Biochemist: The target is the ymf43 protein from Chlorellaceae: MKNFKFYEWLGGLIDADGEFYISKSGYGSIEITMHIKEIQTLYFIKSECQGKVTLRKGVNVARWRLHKQEPLIETLTKLLGNIRIAKRQIQYQKICKIYDIDYKIPHLLTYDNAWFSGFFTGKGCISINKTNFMAVISVSQKEKDILENIQYIFKGNISFDISLKIWIWQCNNFDCEYLLTYFEKNNILNPYKQAKIRGFKRFLFYKAQKYHLDPLKRKRLLHFIKKFNSIYSL

The starting nanobody, numbered sequentially along its chain, is: EVQLVESGGGLVQAGESLRLSCAASGSIFFASYMGWYRQPPGKQREGVAAIEGFTDTDYAESVKGRFAISKANAKNTVYLQMNSLRPEDTAVYYCKVLLGPDSYWGQGTQVTVSS

Predicted complex (target, then binder):
Amino acid sequence: MKNFKFYEWLGGLIDADGEFYISKSGYGSIEITMHIKEIQTLYFIKSECQGKVTLRKGVNVARWRLHKQEPLIETLTKLLGNIRIAKRQIQYQKICKIYDIDYKIPHLLTYDNAWFSGFFTGKGCISINKTNFMAVISVSQKEKDILENIQYIFKGNISFDISLKIWIWQCNNFDCEYLLTYFEKNNILNPYKQAKIRGFKRFLFYKAQKYHLDPLKRKRLLHFIKKFNSIYSL
Amino acid sequence: EVQLVESGGGLVQAGESLRLSCAASGSIFFASYMGWYRQPPGKQREGVAAIEGFTDTDYAESVKGRFAISKANAKNTVYLQMNSLRPEDTAVYYCKVLLGPDSYWGQGTQVTVSS
Repeated sequence: MKNFKFYEWLGGLIDADGEFYISKSGYGSIEITMHIKEIQTLYFIKSECQGKVTLRKGVNVARWRLHKQEPLIETLTKLLGNIRIAKRQIQYQKICKIYDIDYKIPHLLTYDNAWFSGFFTGKGCISINKTNFMAVISVSQKEKDILENIQYIFKGNISFDISLKIWIWQCNNFDCEYLLTYFEKNNILNPYKQAKIRGFKRFLFYKAQKYHLDPLKRKRLLHFIKKFNSIYSL
Repeated sequence: EVQLVESGGGLVQAGESLRLSCAASGSIFFASYMGWYRQPPGKQREGVAAIEGFTDTDYAESVKGRFAISKANAKNTVYLQMNSLRPEDTAVYYCKVLLGPDSYWGQGTQVTVSS
């Protein structure tokens, strides 16, 4: 159970921030690129399925890369059914062919699957608007279909940014409670986003107690939101 | 609230290069999508270049091979390298970022290319 949950989660993270790569010499690899502040997530992946974590030139980006053949084939095999983004599926099919792995159509996404916690680790955003006191959990993606699957499970709303040509799924305030229960069972495994989820829950507590409507308590709430925003401050 | 400030615009001769910068005054650490847009004189705003994540780039046909978008995560900054500039590249250039459900526009920087 623990091991297959990791590969569900890893499939989600690869869909968000990863690539399946084939070199000119015909060697395959899996690569995940994240901001250096998220390097702990990459070290967790290394501990579970091997590979190497390196800093890219410029020292602000970290990369996990798995290219050693035995652990690569094992990881590719255990990812079967958990790669859902169309661009990533194309890459995955090609690398599976190289290593003679029988590709499988992705499993239907369900509430019990850890894929979304992995996808959220890469592309998830947690925000609190200090002007209208709206707390939002969101993901964005060029492909609408995967967001419709997320909406089916977690509800929420889908919108489209015309100028960026990107779809956005979001849930607001207390409408996120089902998703918050999901994250208790399926850890995000990103320290910054975990801290923001805890802050989101605490903000909902303050909002339930009407802090945003009382002038004195509102000052305390605004101080909290300022601290919340500093979690990702550079 | 995130504020975006473009810089690096100016007057240049055709064939020269410019590098535009878009500095953010808040955390765009997890911004999933960033782009450059331009508004030529008397025309509507149009897309120029976009970057998703760290490496997935897209360009308008008119600038492919001449312009390059990149981001410097340490400086909270998005760049547009503009090479082989032409008079038709004359425009006010804007950056845009998507942060969660919200998008933010910069104030713009003027680029003028003389023949």

Structural biologist: All the structures and outcomes here come from computation rather than experiment.

Biochemist: In the binder's CDR3, Pro101 rests against target Val136 and Gln170, while Ser103 grazes target Asp161. Which way does binding move with P101L/S103R?

Structural biologist: Downward, in the prediction. No reliable bound arrangement emerges. Losing proline's rigidity may matter, but I can't separate the two swaps.

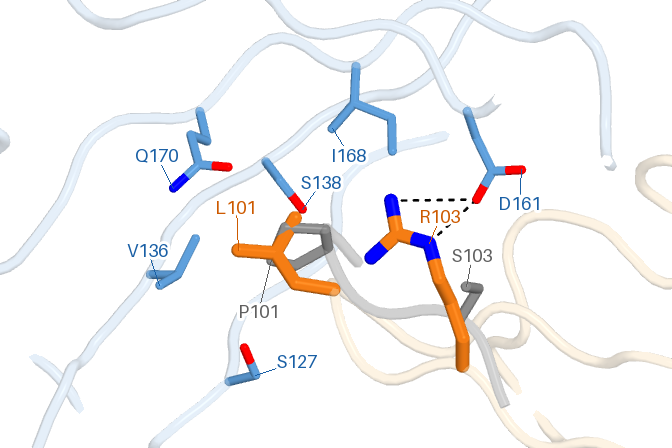
P101L/S103R near target Val136, Asp161 and Gln170, with old side chains gray, new ones orange and target residues blue. Each close-up shows one of several predicted models, with close polar atoms joined by dashes; only those that persist from model to model count as bonds in the text.

Biochemist: Leu99, also in CDR3, just brushes target Cys125. What's the likely effect of L99P?

Structural biologist: Likely a loss in predicted binding. The variant can't be placed with confidence, perhaps because proline restricts the backbone and removes its amide hydrogen.

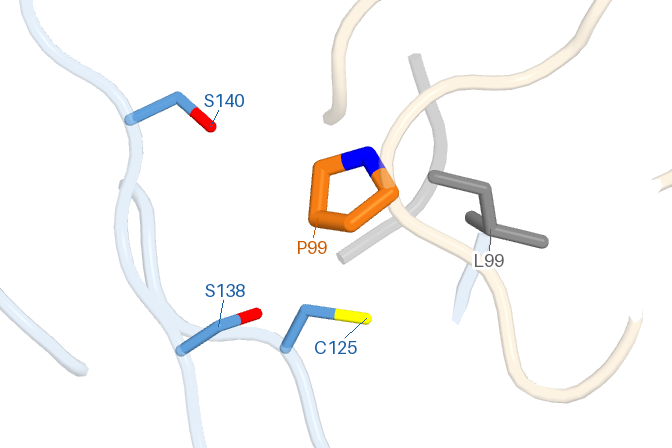
L99P beside target Cys125, Ser138 and Ser140.

Biochemist: Asp56 in CDR2 forms salt bridges with target Lys87 and Lys142. Does D56R make a better binder?

Structural biologist: Yes, it's predicted to, and it becomes the current lead. Arg56 pairs with target Glu19 and hydrogen-bonds to the backbone of Ala16 and Gly18. Its long reach apparently outweighs having the target's positive Arg88 and Lys123 nearby. Binder Tyr33 also gains contacts with target Lys123 and Ser140, and binder Trp105 with Ser163.

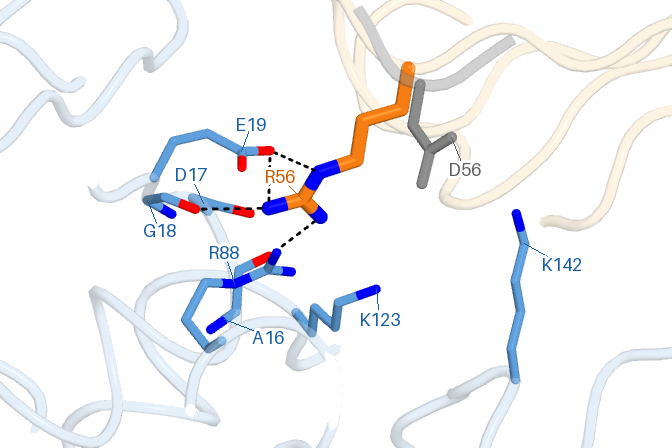
D56R among target Ala16, Gly18, Glu19, Arg88 and Lys123.

Biochemist: Phe29 in CDR1 lies against target His35, and Gly100 in CDR3 skims target Cys125 and Ser138. Which binds more tightly, F29V/G100Q or the current lead?

Structural biologist: The variant, as modelled, so both swaps carry forward. Val29 keeps the His35 contact. Gln100 fits against target Cys125, Val139 and Ser140 and hydrogen-bonds to Ser138 and Ser140, though binder Tyr33 and Phe54 lose some packing. Filling that polar space plausibly helps, but neither swap is tested alone.

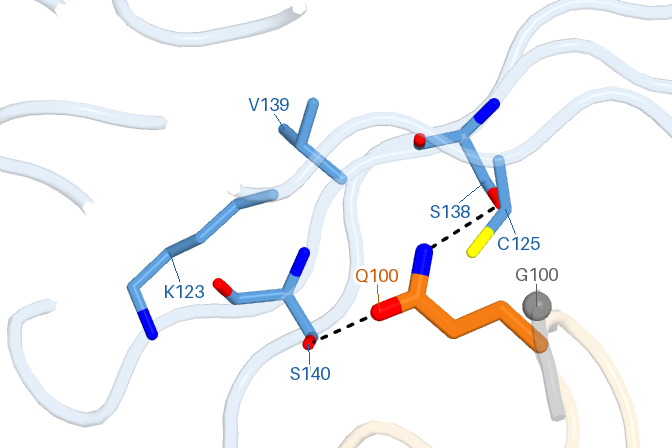
G100Q beside target Cys125, Ser138, Val139 and Ser140.

Biochemist: Tyr33 in CDR1 leans on target Leu164 and Ile166. What's the verdict on Y33F?

Structural biologist: Unfavorable: weaker predicted binding. Phe33 keeps both contacts and adds target Lys142, so packing doesn't explain the drop. The missing hydroxyl may matter beside the target's polar residues.

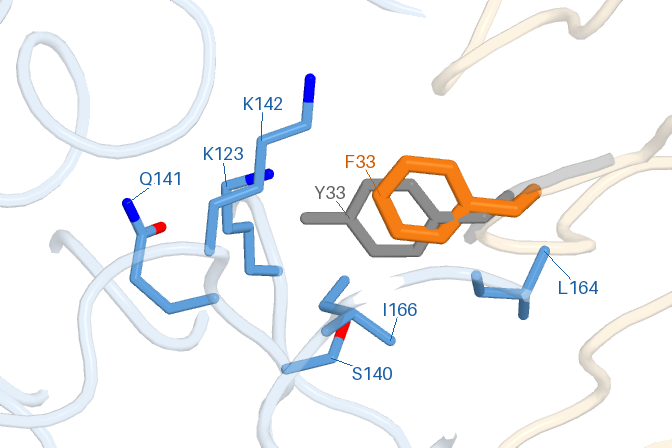
Y33F near target Lys142, Leu164 and Ile166.

Biochemist: Next door, binder Ser32 only lightly touches target Cys125 and Ser140. Which direction does binding take with S32N?

Structural biologist: Upward, by the calculation, making this the current lead. Asn32 nestles against target Lys123 and hydrogen-bonds to its backbone, probably because the amide reaches farther than serine's hydroxyl. Elsewhere, binder Asn73 bonds to the backbone of target Val59, and Tyr33 gains target Ser140 and Lys142, while some packing against Leu164 and Val139 goes.

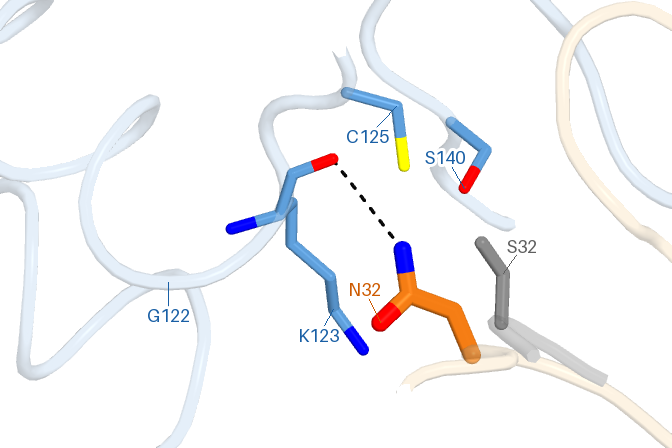
S32N beside target Lys123, Cys125 and Ser140.

Biochemist: Gly35 in CDR1 hardly reaches target Leu164, while Phe54 in CDR2 covers target Thr33, Met34, His35 and Val61. Is G35R/F54L likely to change binding?

Structural biologist: Yes, a large loss is predicted. Arg35 sits near target Lys165, suggesting charge repulsion, and Leu54 no longer reaches Thr33. Binder Val29, Phe30 and Asn32 lose contacts too. Either swap could be responsible.

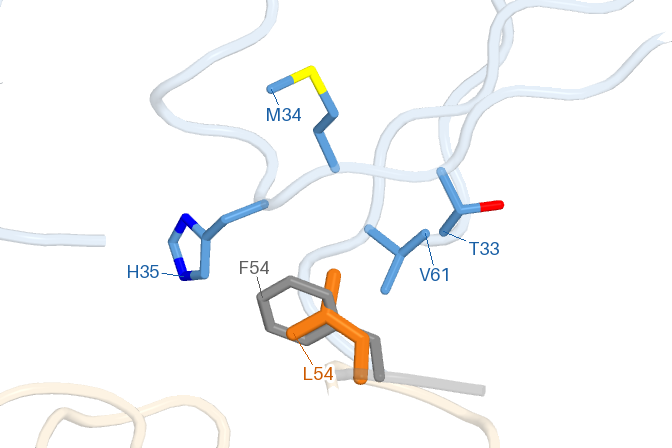
F54L against target Thr33, Met34, His35 and Val61.

Biochemist: Phe30 in CDR1 contacts target His35, Glu38 and Tyr232. Is the F30M version better than the current lead?

Structural biologist: No, they're predicted to be on par, so Phe30 stays. Met30 holds His35 and Glu38 without Tyr232, suggesting that the aromatic contact is dispensable.

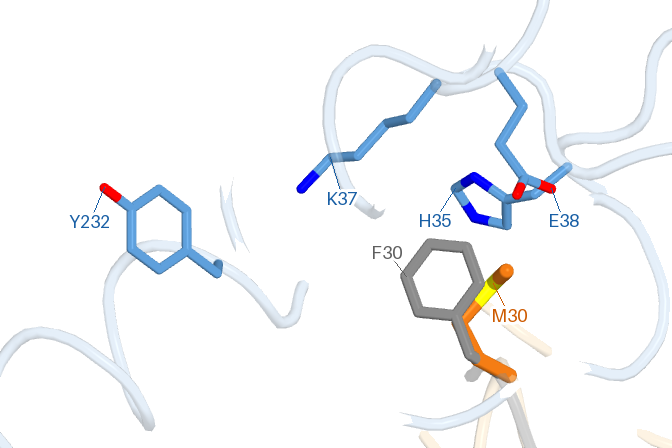
F30M near target His35, Glu38 and Tyr232.

Biochemist: Compare F30H, at that same patch, with the current lead. Which binds more tightly?

Structural biologist: Neither; they look equivalent in the prediction, and the lead stands. His30 trades those contacts for target Leu234, while binder Asn73 and Gln100 pick up target His35 and Val139, respectively. This position seems tolerant.

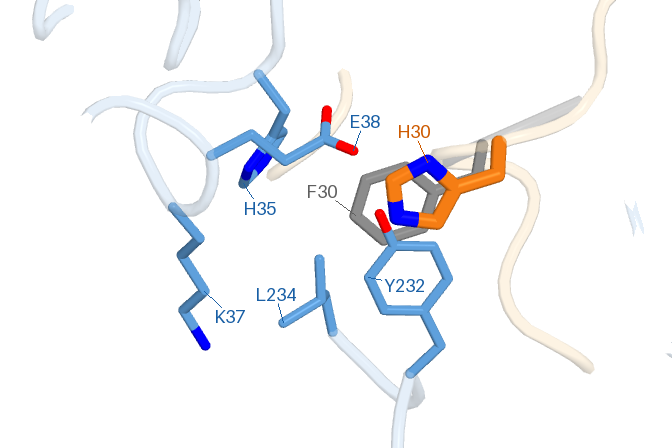
F30H near target His35, Glu38, Tyr232 and Leu234.

Biochemist: Back to binder Gly35, at the edge of target Leu164. What's the verdict on G35L?

Structural biologist: Unfavorable: much weaker computed binding. There's no dependable complex to inspect, but leucine may need room that isn't available.

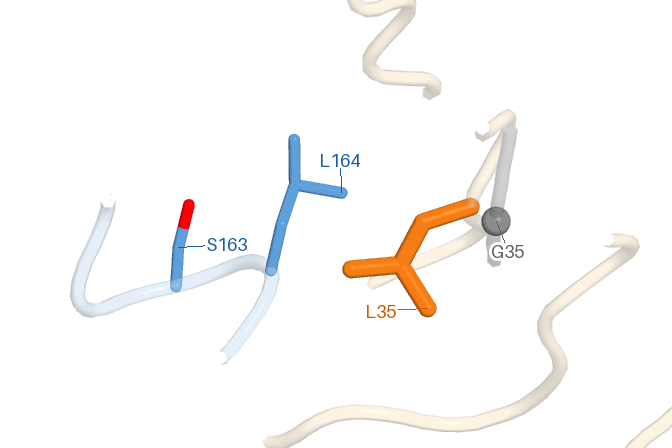
G35L beside target Ser163 and Leu164.

Biochemist: Binder Pro101 still sits on target Val136 and Gln170. Where does binding go with P101G?

Structural biologist: Sharply downward, as modelled. The variant finds no convincing placement. Glycine removes the ring and frees the backbone, so proline probably supplies packing, loop shape or both.

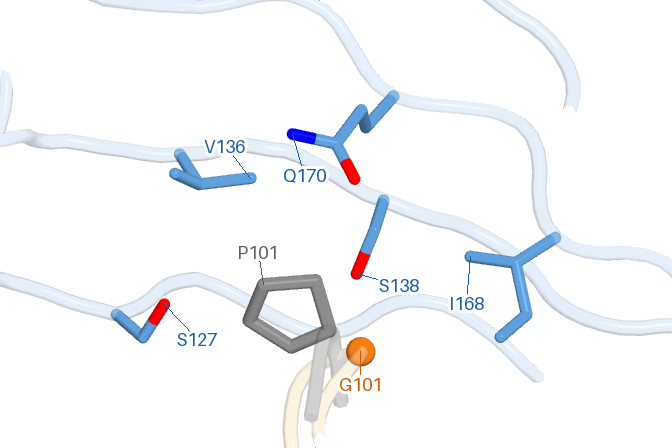
P101G overlaid on the earlier design's pose, near target Val136 and Gln170.

Biochemist: What should I expect from G35A, again replacing the glycine that grazes target Leu164?

Structural biologist: A predicted loss. Ala35 still scarcely touches Leu164, and binder Gln100 gains target Val139, so the contacts don't explain it. Since even a methyl group costs something and leucine costs more, tight space or backbone geometry may favor glycine.

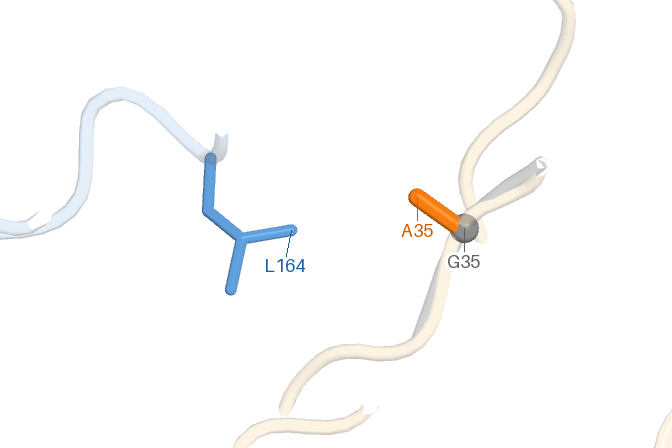
G35A beside target Leu164.

Biochemist: Leu98 in CDR3 presses against target Ile168. Is L98F a better binder than the current lead?

Structural biologist: No, it's predicted to be far poorer. Its position on the target is uncertain; the broad, rigid ring may not fit where leucine does.

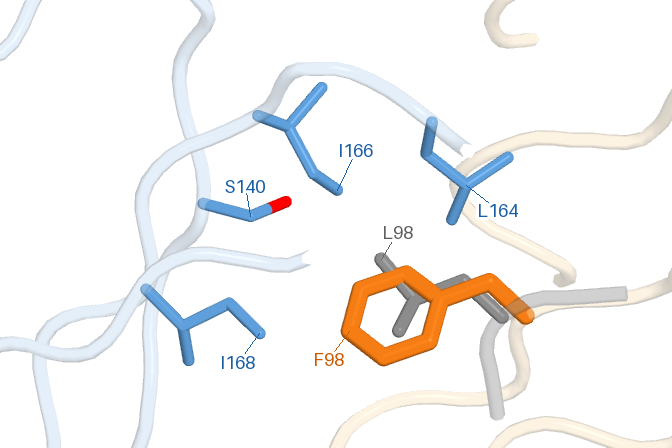
L98F near target Leu164, Ile166 and Ile168.

Biochemist: Binder Tyr33 now meets target Ser140, Lys142 and Ile166. Which holds on more tightly, Y33L or the current lead?

Structural biologist: The current lead, by a wide computed margin. Leu33 touches target Leu164 and Ile166 but gives up Ser140 and Lys142, although binder Leu98 regains Leu164. Together with Y33F, this suggests that ring and hydroxyl both suit this partly polar surface.

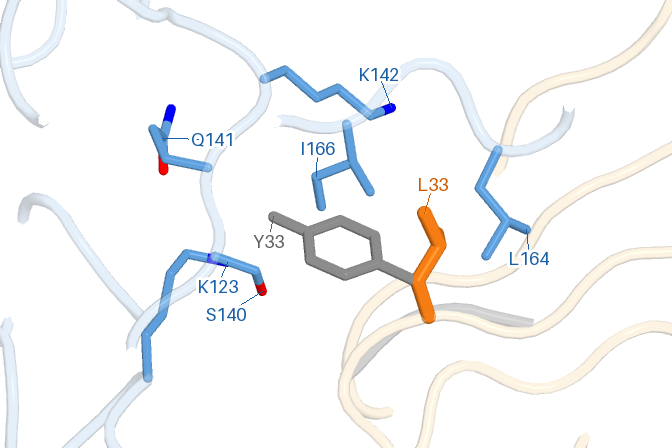
Y33L among target Ser140, Lys142, Leu164 and Ile166.

Biochemist: Binder Leu98 contacts target Ile168, and binder Ser103 now hydrogen-bonds to target Asp161. What's the verdict on L98I/S103G?

Structural biologist: Unfavorable: far weaker predicted binding, with no trustworthy bound structure. Isoleucine branches closer to the backbone, and glycine lacks the bonding hydroxyl. Either might unsettle CDR3.

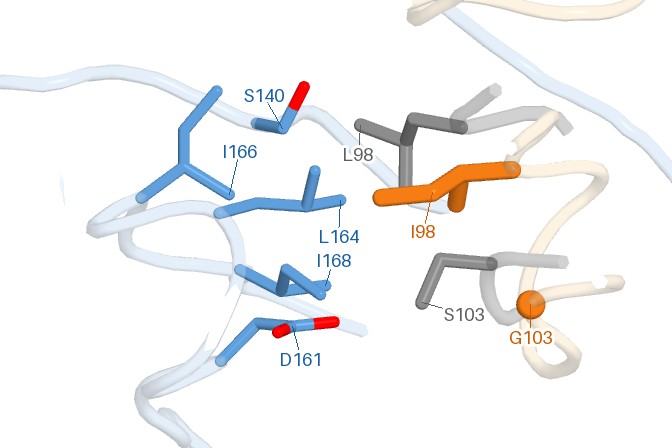
L98I/S103G near target Asp161, Ile166 and Ile168.

Biochemist: Binder Asn32 bonds to the backbone of target Lys123, and Thr55 in CDR2 rests on target Thr33. Which way does binding move with N32E/T55D?

Structural biologist: Steeply downward, in the prediction, and the new contacts can't be assigned reliably. Glutamate lacks asparagine's hydrogen-bond donor, and both added charges could be costly to bury, but their effects aren't separable.

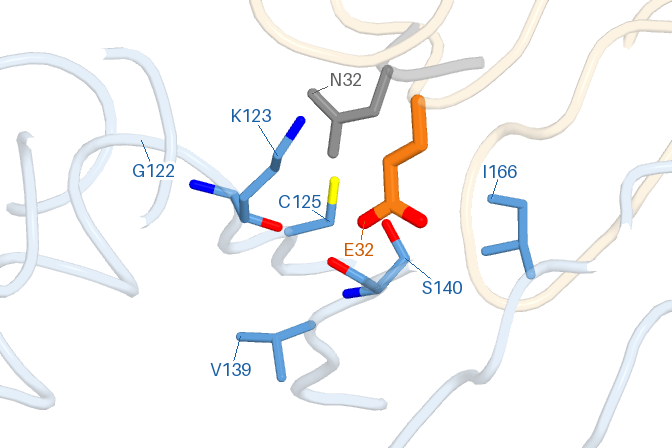
N32E overlaid on the earlier design's pose, near target Lys123, Cys125 and Ser140.

Biochemist: Which design comes out best overall?

Structural biologist: The one carrying F29V/S32N/D56R/G100Q. It's predicted to bind far better than the starting nanobody, with moderate confidence in the modelled interface.

Its sequence is: EVQLVESGGGLVQAGESLRLSCAASGSIVFANYMGWYRQPPGKQREGVAAIEGFTRTDYAESVKGRFAISKANAKNTVYLQMNSLRPEDTAVYYCKVLLQPDSYWGQGTQVTVSS

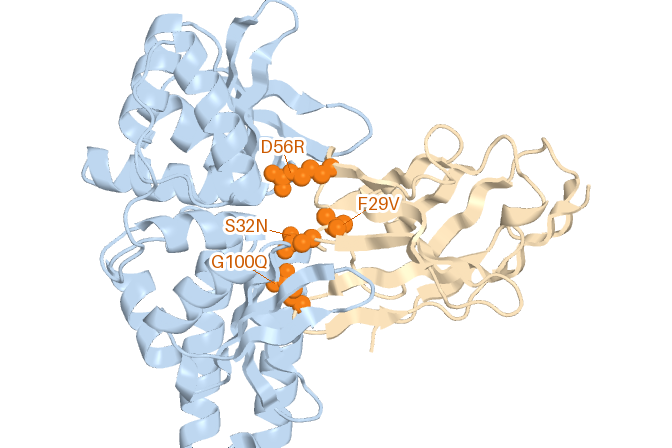
The whole final complex, with the target pale blue, the binder pale orange and side chains that differ from the start as orange spheres.

Biochemist: So what does this target want from a binder?

Structural biologist: The predictions favor polar side chains long enough to reach its backbone. Binder Arg56 reaches target Ala16 and Gly18 while pairing with Glu19, and binder Asn32 reaches Lys123. Binder Gln100 engages target Ser138 and Ser140, though its benefit is seen only alongside Val29.

They also favor keeping the binder's Tyr33 against target Ser140, Lys142 and Ile166, its aliphatic Leu98 against Ile168, and its rigid Pro101 against Val136 and Gln170. Binder Phe54 covers the patch around target His35, and binder Lys96 and Ser103 hold Asp161, but no variant isolates their contributions.

Binder position 30 accepts methionine or histidine without gain. The changes to avoid are anything larger than glycine at 35, proline at 99, glycine at 101, phenylalanine at 98, loss of tyrosine at 33, and acids placed together at 32 and 55.